A nanobody against ribosomal protein eL30A

The surface this nanobody covers is mainly a stretch of helix and the loop that follows it, where hydrophobic side chains lie among polar and positively charged ones. It belongs to the large ribosomal subunit protein eL30A of Schizosaccharomyces pombe.

The target sequence is: MASVVTKKSKKSGDTINAKLALTMKSGKYVLGYKSTLKTLRSGKAKLILIAGNCPPLRKSELEYYAMLSKANVHHYAGTNIDLGTACGKLFRVGVLAITDAGDSDILDA

The starting binder is: QLQLVESGGGLVQAGGSMRLSCAASRNVRDYVMGWHRQAPGKQRELVAKIDGSITTYADSVKGRFTISRDNTKNTVYLQMNSLKVEDTAVYYCAALREETQTEYWGQGTQVTVSS

Folding the sequences together gives this model.
């Protein structure tokens, strides 16, 4: 029984998009680079998502702060335009932090 | 002050098609334009947006819906194909002026998909 559960999906844009949509409806999060860094520094971030077109230096910085705060990192396959749409926003989202998954299992990834 | 007026909604059978229009009161070529929908008792959700020449869609409508714009008419369209009962909602046109982060919203148009 436990071995069947180990096949949980940890990839696929479709799976992460559905989980993200549910978190946006029922959970707590911050959007944007500055808000994400602040949330990482305060230790409240549990997961960050980084858009695929994030500049390499900024991506490395975010990974470093996530490591220090023990937040998980999801590298989103789409661009900041795609991630914005997955968050239900007209604006582009380069990075976001999740502090409460709500009804989603996004943090179980 | 930008004004947005949606039209084209109504009753349609499942499997059918419908095109929504959003007329803007001024040129919107530099705005991010989008369509949202809200079903009864549900939160408003983004359906599609057009950012420059890039179009993106919610997973639930990919392959069935197409957003487009005609800058000569200051109009944004949502072509909806293969409609499902769960697509029933009030559809809202929205515009984002990125310079000011200001969002503008239309009054909405009802779309009802019958089985």
């Amino acid at each position: 029984m436990a071995s069947v559960v180990t096949k949980k999906s940890k990839k696929s844009g479709d799976t992460i998009n559905a989980k993200l949509a549910l978190t946006m409806k029922s959970g707590k999060y911050v959007l944007g680079y500055k808000s994400t860094l602040k949330t990482l520094r305060s230790g409240k971030a549990k997961l960050i998502l980084i858009a695929g077109n994030c500049p390499p230096l900024r991506k490395s910085e975010l990974e470093y702060y996530a490591m220090l705060s023990k937040a998980n990192v999801h590298h989103y396959a789409g661009t900041n335009i795609d991630l914005g749409t997955a968050c239900g926003k007209l604006f582009r989202v380069g990075v976001l932090a999740i502090t409460d998954a709500g009804d989603s299992d996004i943090l179980d990834a | 002050q930008l004004q947005l007026v949606e039209s084209g909604g109504g009753l349609v059978q499942a499997g059918g098609s419908m095109r929504l229009s959003c007329a803007a009161s001024r040129n919107v070529r530099d705005y991010v334009m989008g369509w949202h929908r809200q079903a009864p008792g549900k939160q408003r959700e983004l359906v599609a947006k057009i950012d420059g020449s890039i179009t993106t869609y919610a997973d639930s409508v990919k392959g069935r819906f197409t957003i487009s714009r005609d800058n000569t008419k200051n109009t944004v369209y949502l072509q909806m194909n293969s409609l499902k009962v769960e697509d029933t909602a009030v559809y809202y046109c929205a515009a984002l002026r990125e310079e000011t982060q200001t969002e503008y919203w239309g009054q909405g148009t009802q779309v009802t998909v019958s089985s």

Residues are numbered sequentially along each chain, without an antibody numbering scheme. However plausible they seem, the structures and binding effects here are all computed rather than measured.

At the start, binder V32, H36 and L96 gather around L90 in the target loop. Binder K49 hydrogen-bonds to the target's backbone and its T85, while binder D51 forms a salt bridge with target R92. Each candidate changes the parent sequence, meaning the best binder so far.

Suppose T55P in CDR2 and Q101M in CDR3 are introduced into the binder. What happens to its binding? It is predicted to improve, and both changes enter the parent sequence. Q101 only grazes target F91, whereas M101 rests against it, and a flexible, nonpolar methionine suits an aromatic ring. Position 55 has no lasting target contact either way, though proline may stiffen CDR2. Since the changes arrive together, neither can take sole credit.

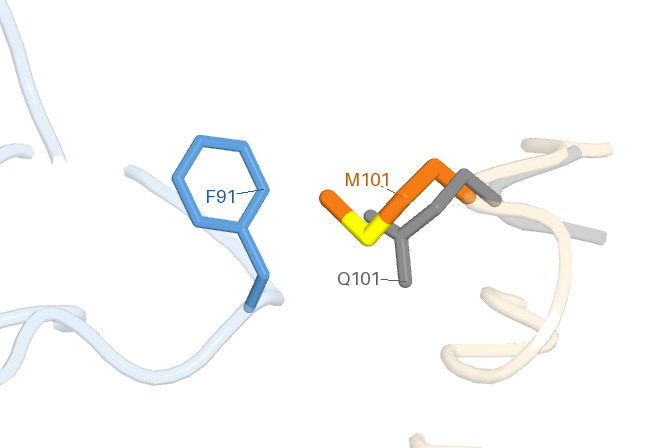
Q101M is shown beside target F91, with the old side chain gray, the new one orange and the target blue. These views use one predicted model apiece and draw its polar contacts as dashes; a bond that most other predictions lack is treated as absent in the text.

Is binding lost with S53D and T56A in CDR2 and E98P in CDR3? No, a gain is predicted, and all three are carried forward. A56 gives up threonine's hydrogen bond to target T85 but still lies against that residue. P98 loses glutamate's faint contact with target F91 and R92, and position 53 stays off the target. These contacts do not explain the gain, which may come from loop shape or charge.

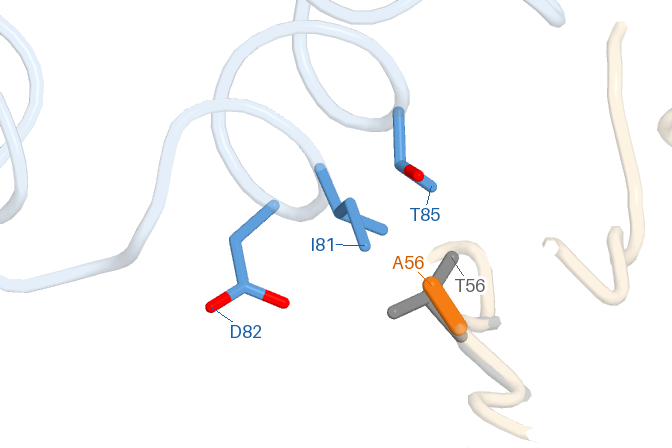
T56A is shown with target I81, D82 and T85.

Can you tell whether D51E and D53S in CDR2, with P98E in CDR3, damage the interface? Binding is expected to hold, and the parent sequence stays as it is. The longer E51 keeps the salt bridge to target R92 but leaves target I81, while E98 gains a hydrogen bond to the R92 backbone. Position 53 remains out of contact. Binder K49 loses a bond that the parent makes to the target's F91 backbone, and binder D59 fits less closely against target N17. Gains and losses may cancel.

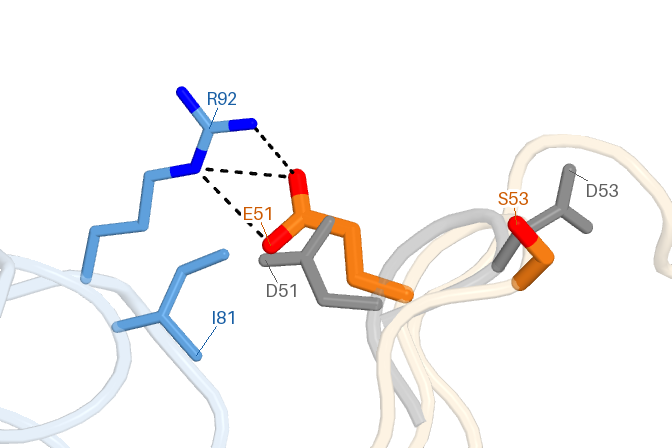
D51E and D53S are shown with target I81 and R92.

How would you tag the candidate with R97D in CDR3: better, worse or tie? Slightly better, by prediction, and D97 joins the parent sequence. Neither side chain holds a contact with the target, so there is no direct explanation. Replacing a positive charge with a negative one may suit a target patch bearing K89 and R92.

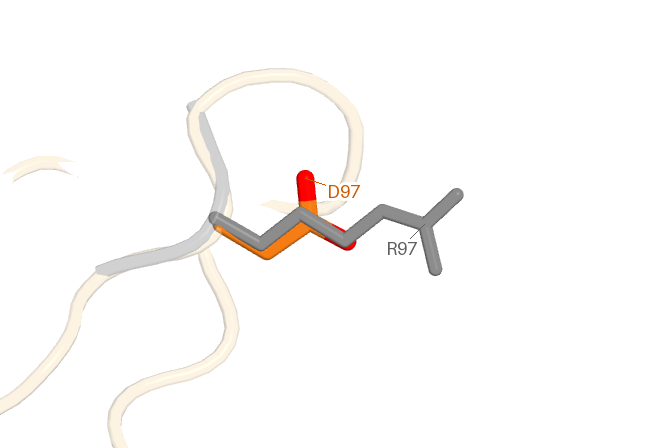
R97D is shown, with no target residue near enough to draw.

Weaker or stronger: the binder with M33K in CDR1? Neither, in the model, so M33 stays. Methionine and lysine alike only brush target L90, which may be why the added charge matters little. The bond from binder K49 to the target's F91 backbone disappears again, at no evident cost.

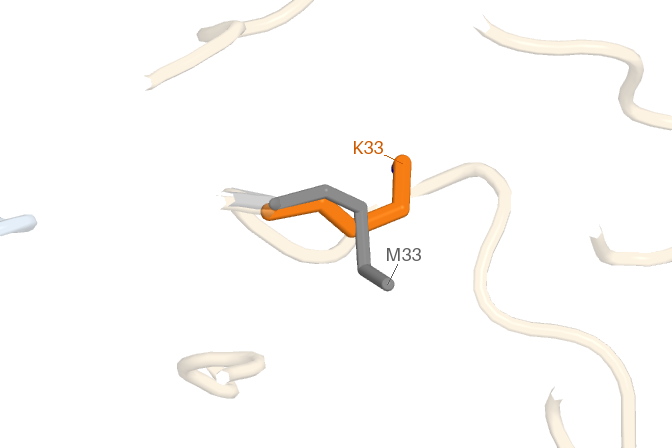
M33K is shown, with no target residue in range.

Suppose the binder takes V32L in CDR1 and I54W in CDR2. What becomes of its binding? It is predicted to weaken, and neither change is kept. L32 reaches target F91 as well as the L90 that valine already meets, and W54 lies on target I81 as isoleucine does. Meanwhile, binder D59 comes close to target D14, which is also negative. The bulkier side chains may shift the binder into a less comfortable position.

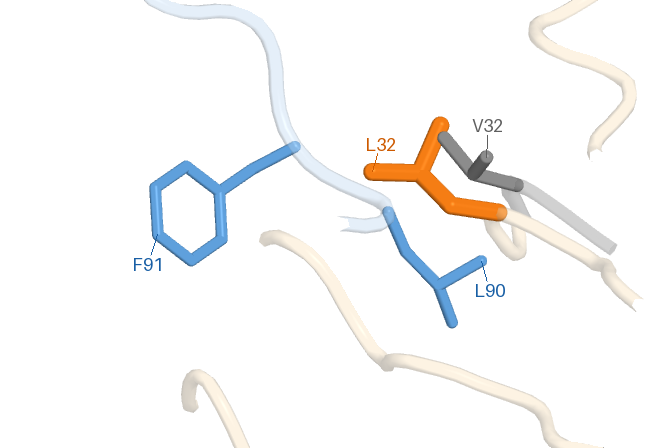
V32L is shown with target L90 and F91.

Is binding lost when V32L is paired instead with Y57N in CDR2? Yes, predicted binding declines slightly, and the parent sequence stands. Position 57 skims target T85 as either residue. L32 again adds contact with target F91, and binder D59 again approaches target D14. The shared leucine is a reasonable suspect, although it is not tested alone. More contact need not mean a better fit.

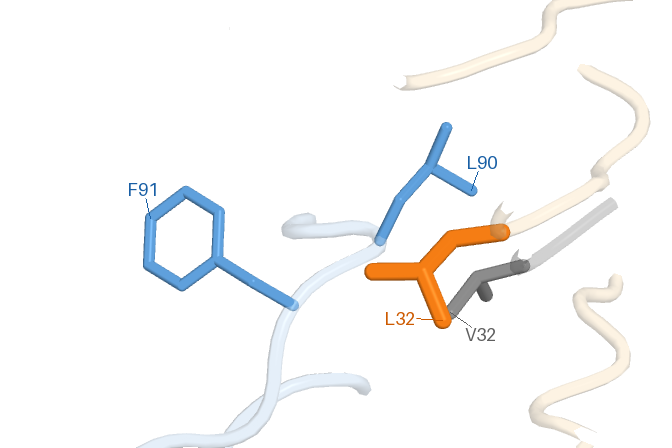
This candidate's V32L is shown beside target L90 and F91.

Would you say that D53G in CDR2 and T102Q in CDR3 damage the interface? No, computed binding holds about level, and the parent sequence is unchanged. Neither position engages the target before or after, which fits their tolerance here. Binder K49 once more lets go of the target's F91 backbone.

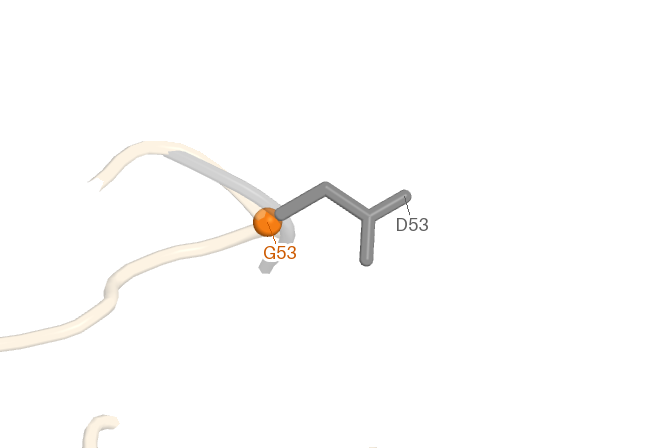
D53G is shown, with no target residue close enough to appear.

Better, worse or tie: which tag fits D51E and A56T in CDR2 with M101G in CDR3? Worse, as modelled, so the candidate is set aside. Glycine has no side chain to replace methionine against target F91. E51 keeps its salt bridge and leans on target R92, but both it and binder K49 lose their packing against target I81. T56 regains its hydrogen bond to target T85, while binder D59 nears the like charge of target D14. Since D51E appears in an earlier tie, suspicion falls more on the other changes, especially the loss of nonpolar cover for F91.

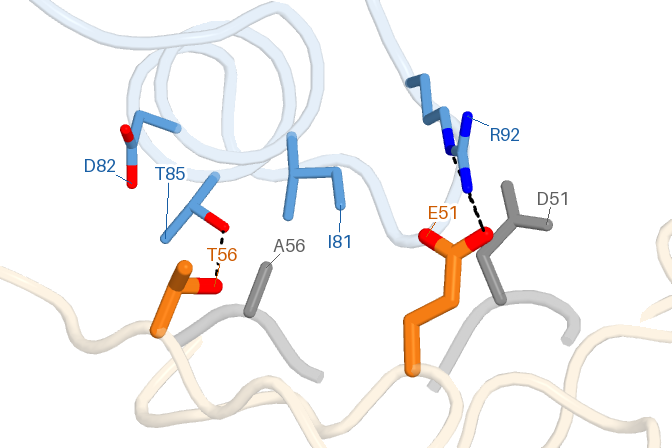
A56T and D51E are shown with target I81, D82, T85 and R92.

Is the binder weaker or stronger with P55K alone, in CDR2? Weaker, the prediction says, so proline stays. Neither residue has a steady hold on the target. Elsewhere, binder K62 meets target M1, and binder K49 loses its bond to the target's F91 backbone, a loss also seen in ties. The contacts leave the result unexplained, but lysine may alter the shape of CDR2 or add unwelcome positive charge.

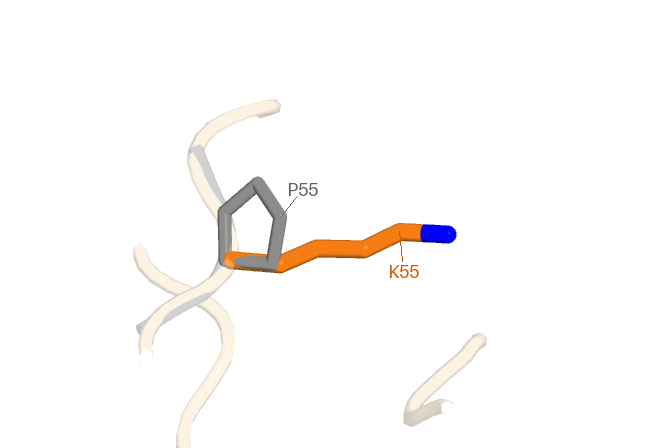
P55K is shown, with no target residue nearby to draw.

Suppose D53G and P55T go into CDR2 together. What happens to binding? It is expected to weaken, and both changes are dropped. These positions remain off the target, yet hydrogen bonds vanish between binder D59 and target N17 and between binder K49 and the target's F91 backbone. D53G has already appeared in a tie, so P55T is the likelier cause, perhaps through the placement of neighboring residues.

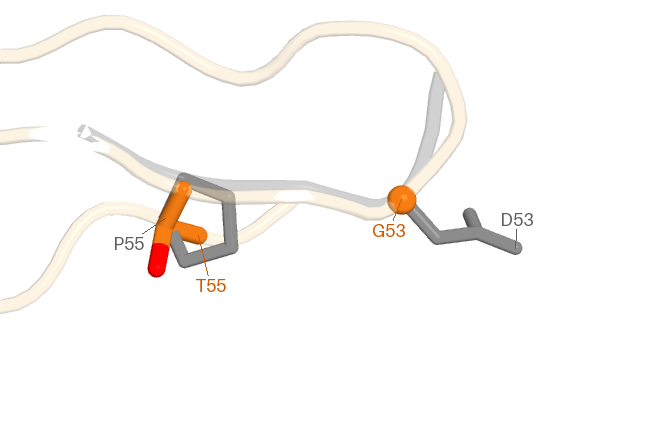
D53G and P55T are shown, with no target residue in range.

Is binding lost with E103I in CDR3? Yes, predicted binding falls sharply, and E103 is retained. Glutamate hardly reaches target L90, whereas isoleucine settles against it, an apparently attractive hydrophobic contact that cannot account for the loss. Glutamate may matter for its negative charge near a basic surface, or for the shape it allows CDR3.

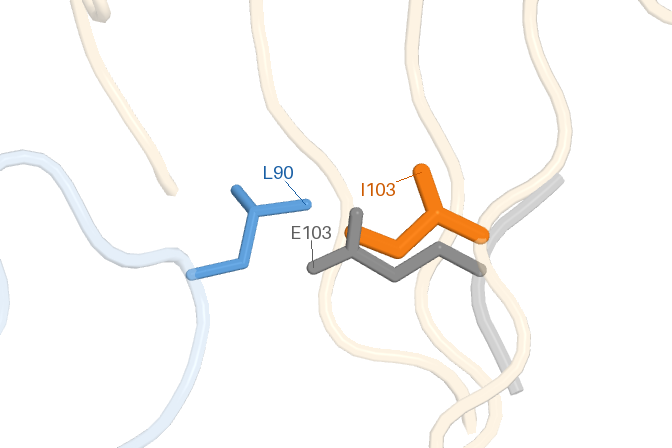
E103I is shown with target L90.

Can you tell whether P98E, T102Q and E103K, all in CDR3, harm the interface? Yes, binding is predicted to suffer greatly, and none is kept. In the parent, P98 and T102 have no lasting target contact and E103 just brushes target L90. The candidate cannot be placed reliably on the target, so its contacts are unknown. P98E and T102Q have each appeared in ties, which points toward the charge reversal at 103 without isolating it.

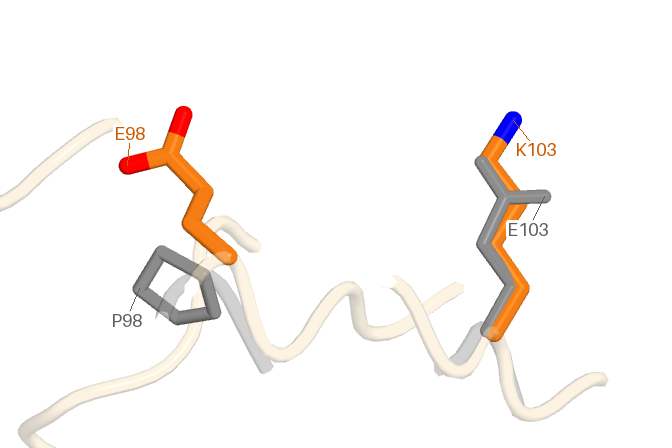
E103K and P98E are shown with the parent laid onto the candidate's pose, and no target residue near enough to draw.

Which tag would you give A95V, at the base of CDR3: better, worse or tie? A predicted tie, so A95 remains. Valine is larger, but like alanine it makes only glancing contact with target L90. Farther away, binder D59 comes to rest against target D14 and binder K62 hydrogen-bonds to the target's S12 backbone, with no net benefit.

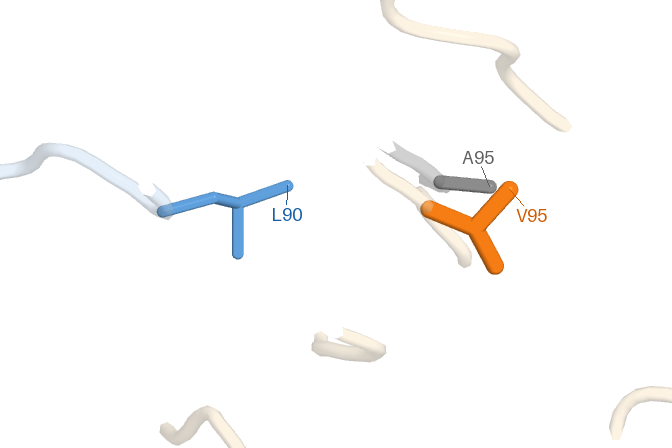
A95V is shown with target L90.

Weaker or stronger: the binder with G34W in CDR1 and L96V in CDR3? Far weaker, by prediction, and the parent sequence stands. In the parent, G34 sits at the edge of target L90, and L96 presses against target L90 and F91. No trustworthy arrangement emerges for the candidate. Tryptophan may crowd the space that receives L90, and the shorter valine may withdraw useful packing, but their effects cannot be separated.

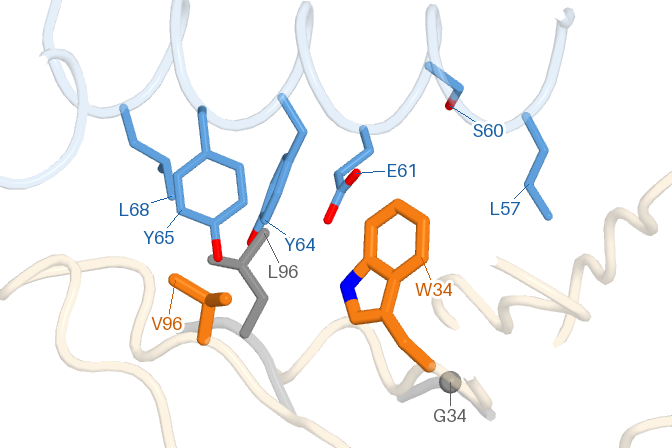
L96V and G34W are shown with the parent laid onto the candidate's pose, near target L57, S60, E61, Y64, Y65 and L68.

Suppose P55Q in CDR2 is combined with P98E and T102Q in CDR3. What happens to binding? Little change is predicted, and the parent sequence is kept. Positions 55 and 102 stay clear of the target. Unlike proline, E98 forms a salt bridge with target R92, while binder K49 loses its bond to the target's F91 backbone. Either glutamine is acceptable at 55 or the other changes offset its cost. Seeing P98E and T102Q tolerated together also strengthens the case against E103K.

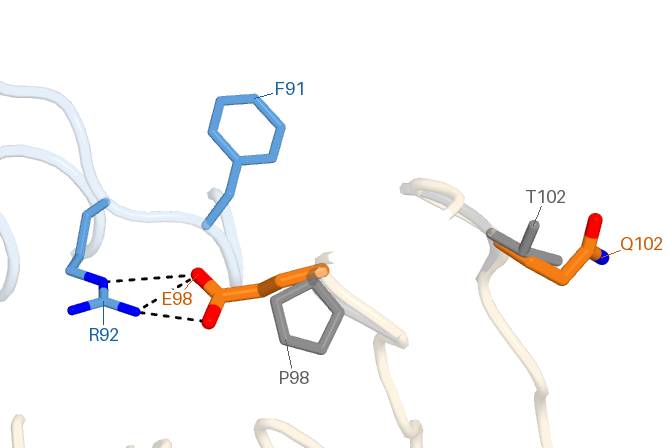
P98E and T102Q are shown with target F91 and R92.

The best design overall is the R97D candidate, which also carries S53D, T55P, T56A, E98P and Q101M. It is predicted to bind far better than the start, with a confidently modelled interface.

Its sequence is: QLQLVESGGGLVQAGGSMRLSCAASRNVRDYVMGWHRQAPGKQRELVAKIDGDIPAYADSVKGRFTISRDNTKNTVYLQMNSLKVEDTAVYYCAALDPETMTEYWGQGTQVTVSS

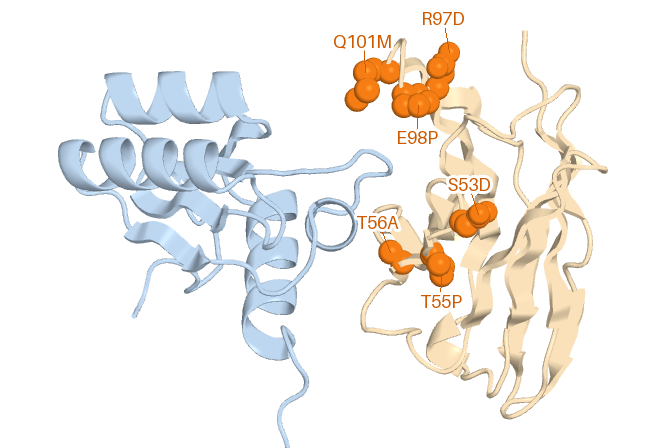
The whole final complex is shown with the target pale blue, the binder pale orange and the side chains that differ from the start as orange spheres.

What, then, does this target want from a binder? The predictions favor a close, largely nonpolar fit around target L90 and F91, supplied by binder V32, H36, L96 and M101. Along the target helix, binder I54 covers I81, while binder L46 and the small A56 meet T85. The polar links come from binder K49 to the target's backbone and T85, from binder D51 to target R92, and from binder D59 to target N17. Several of these, including H36, L46, K49 and D59, are never varied, so their roles rest on modelled contacts alone.

Beyond the close contacts, the predictions favor glutamate at binder position 103, proline over lysine and probably threonine at 55, and, slightly, aspartate over arginine at 97. They disfavor isoleucine and probably lysine at 103, as well as the combinations that add bulk at 32, 34 or 54 or trim the hydrophobic side chains at 96 or 101.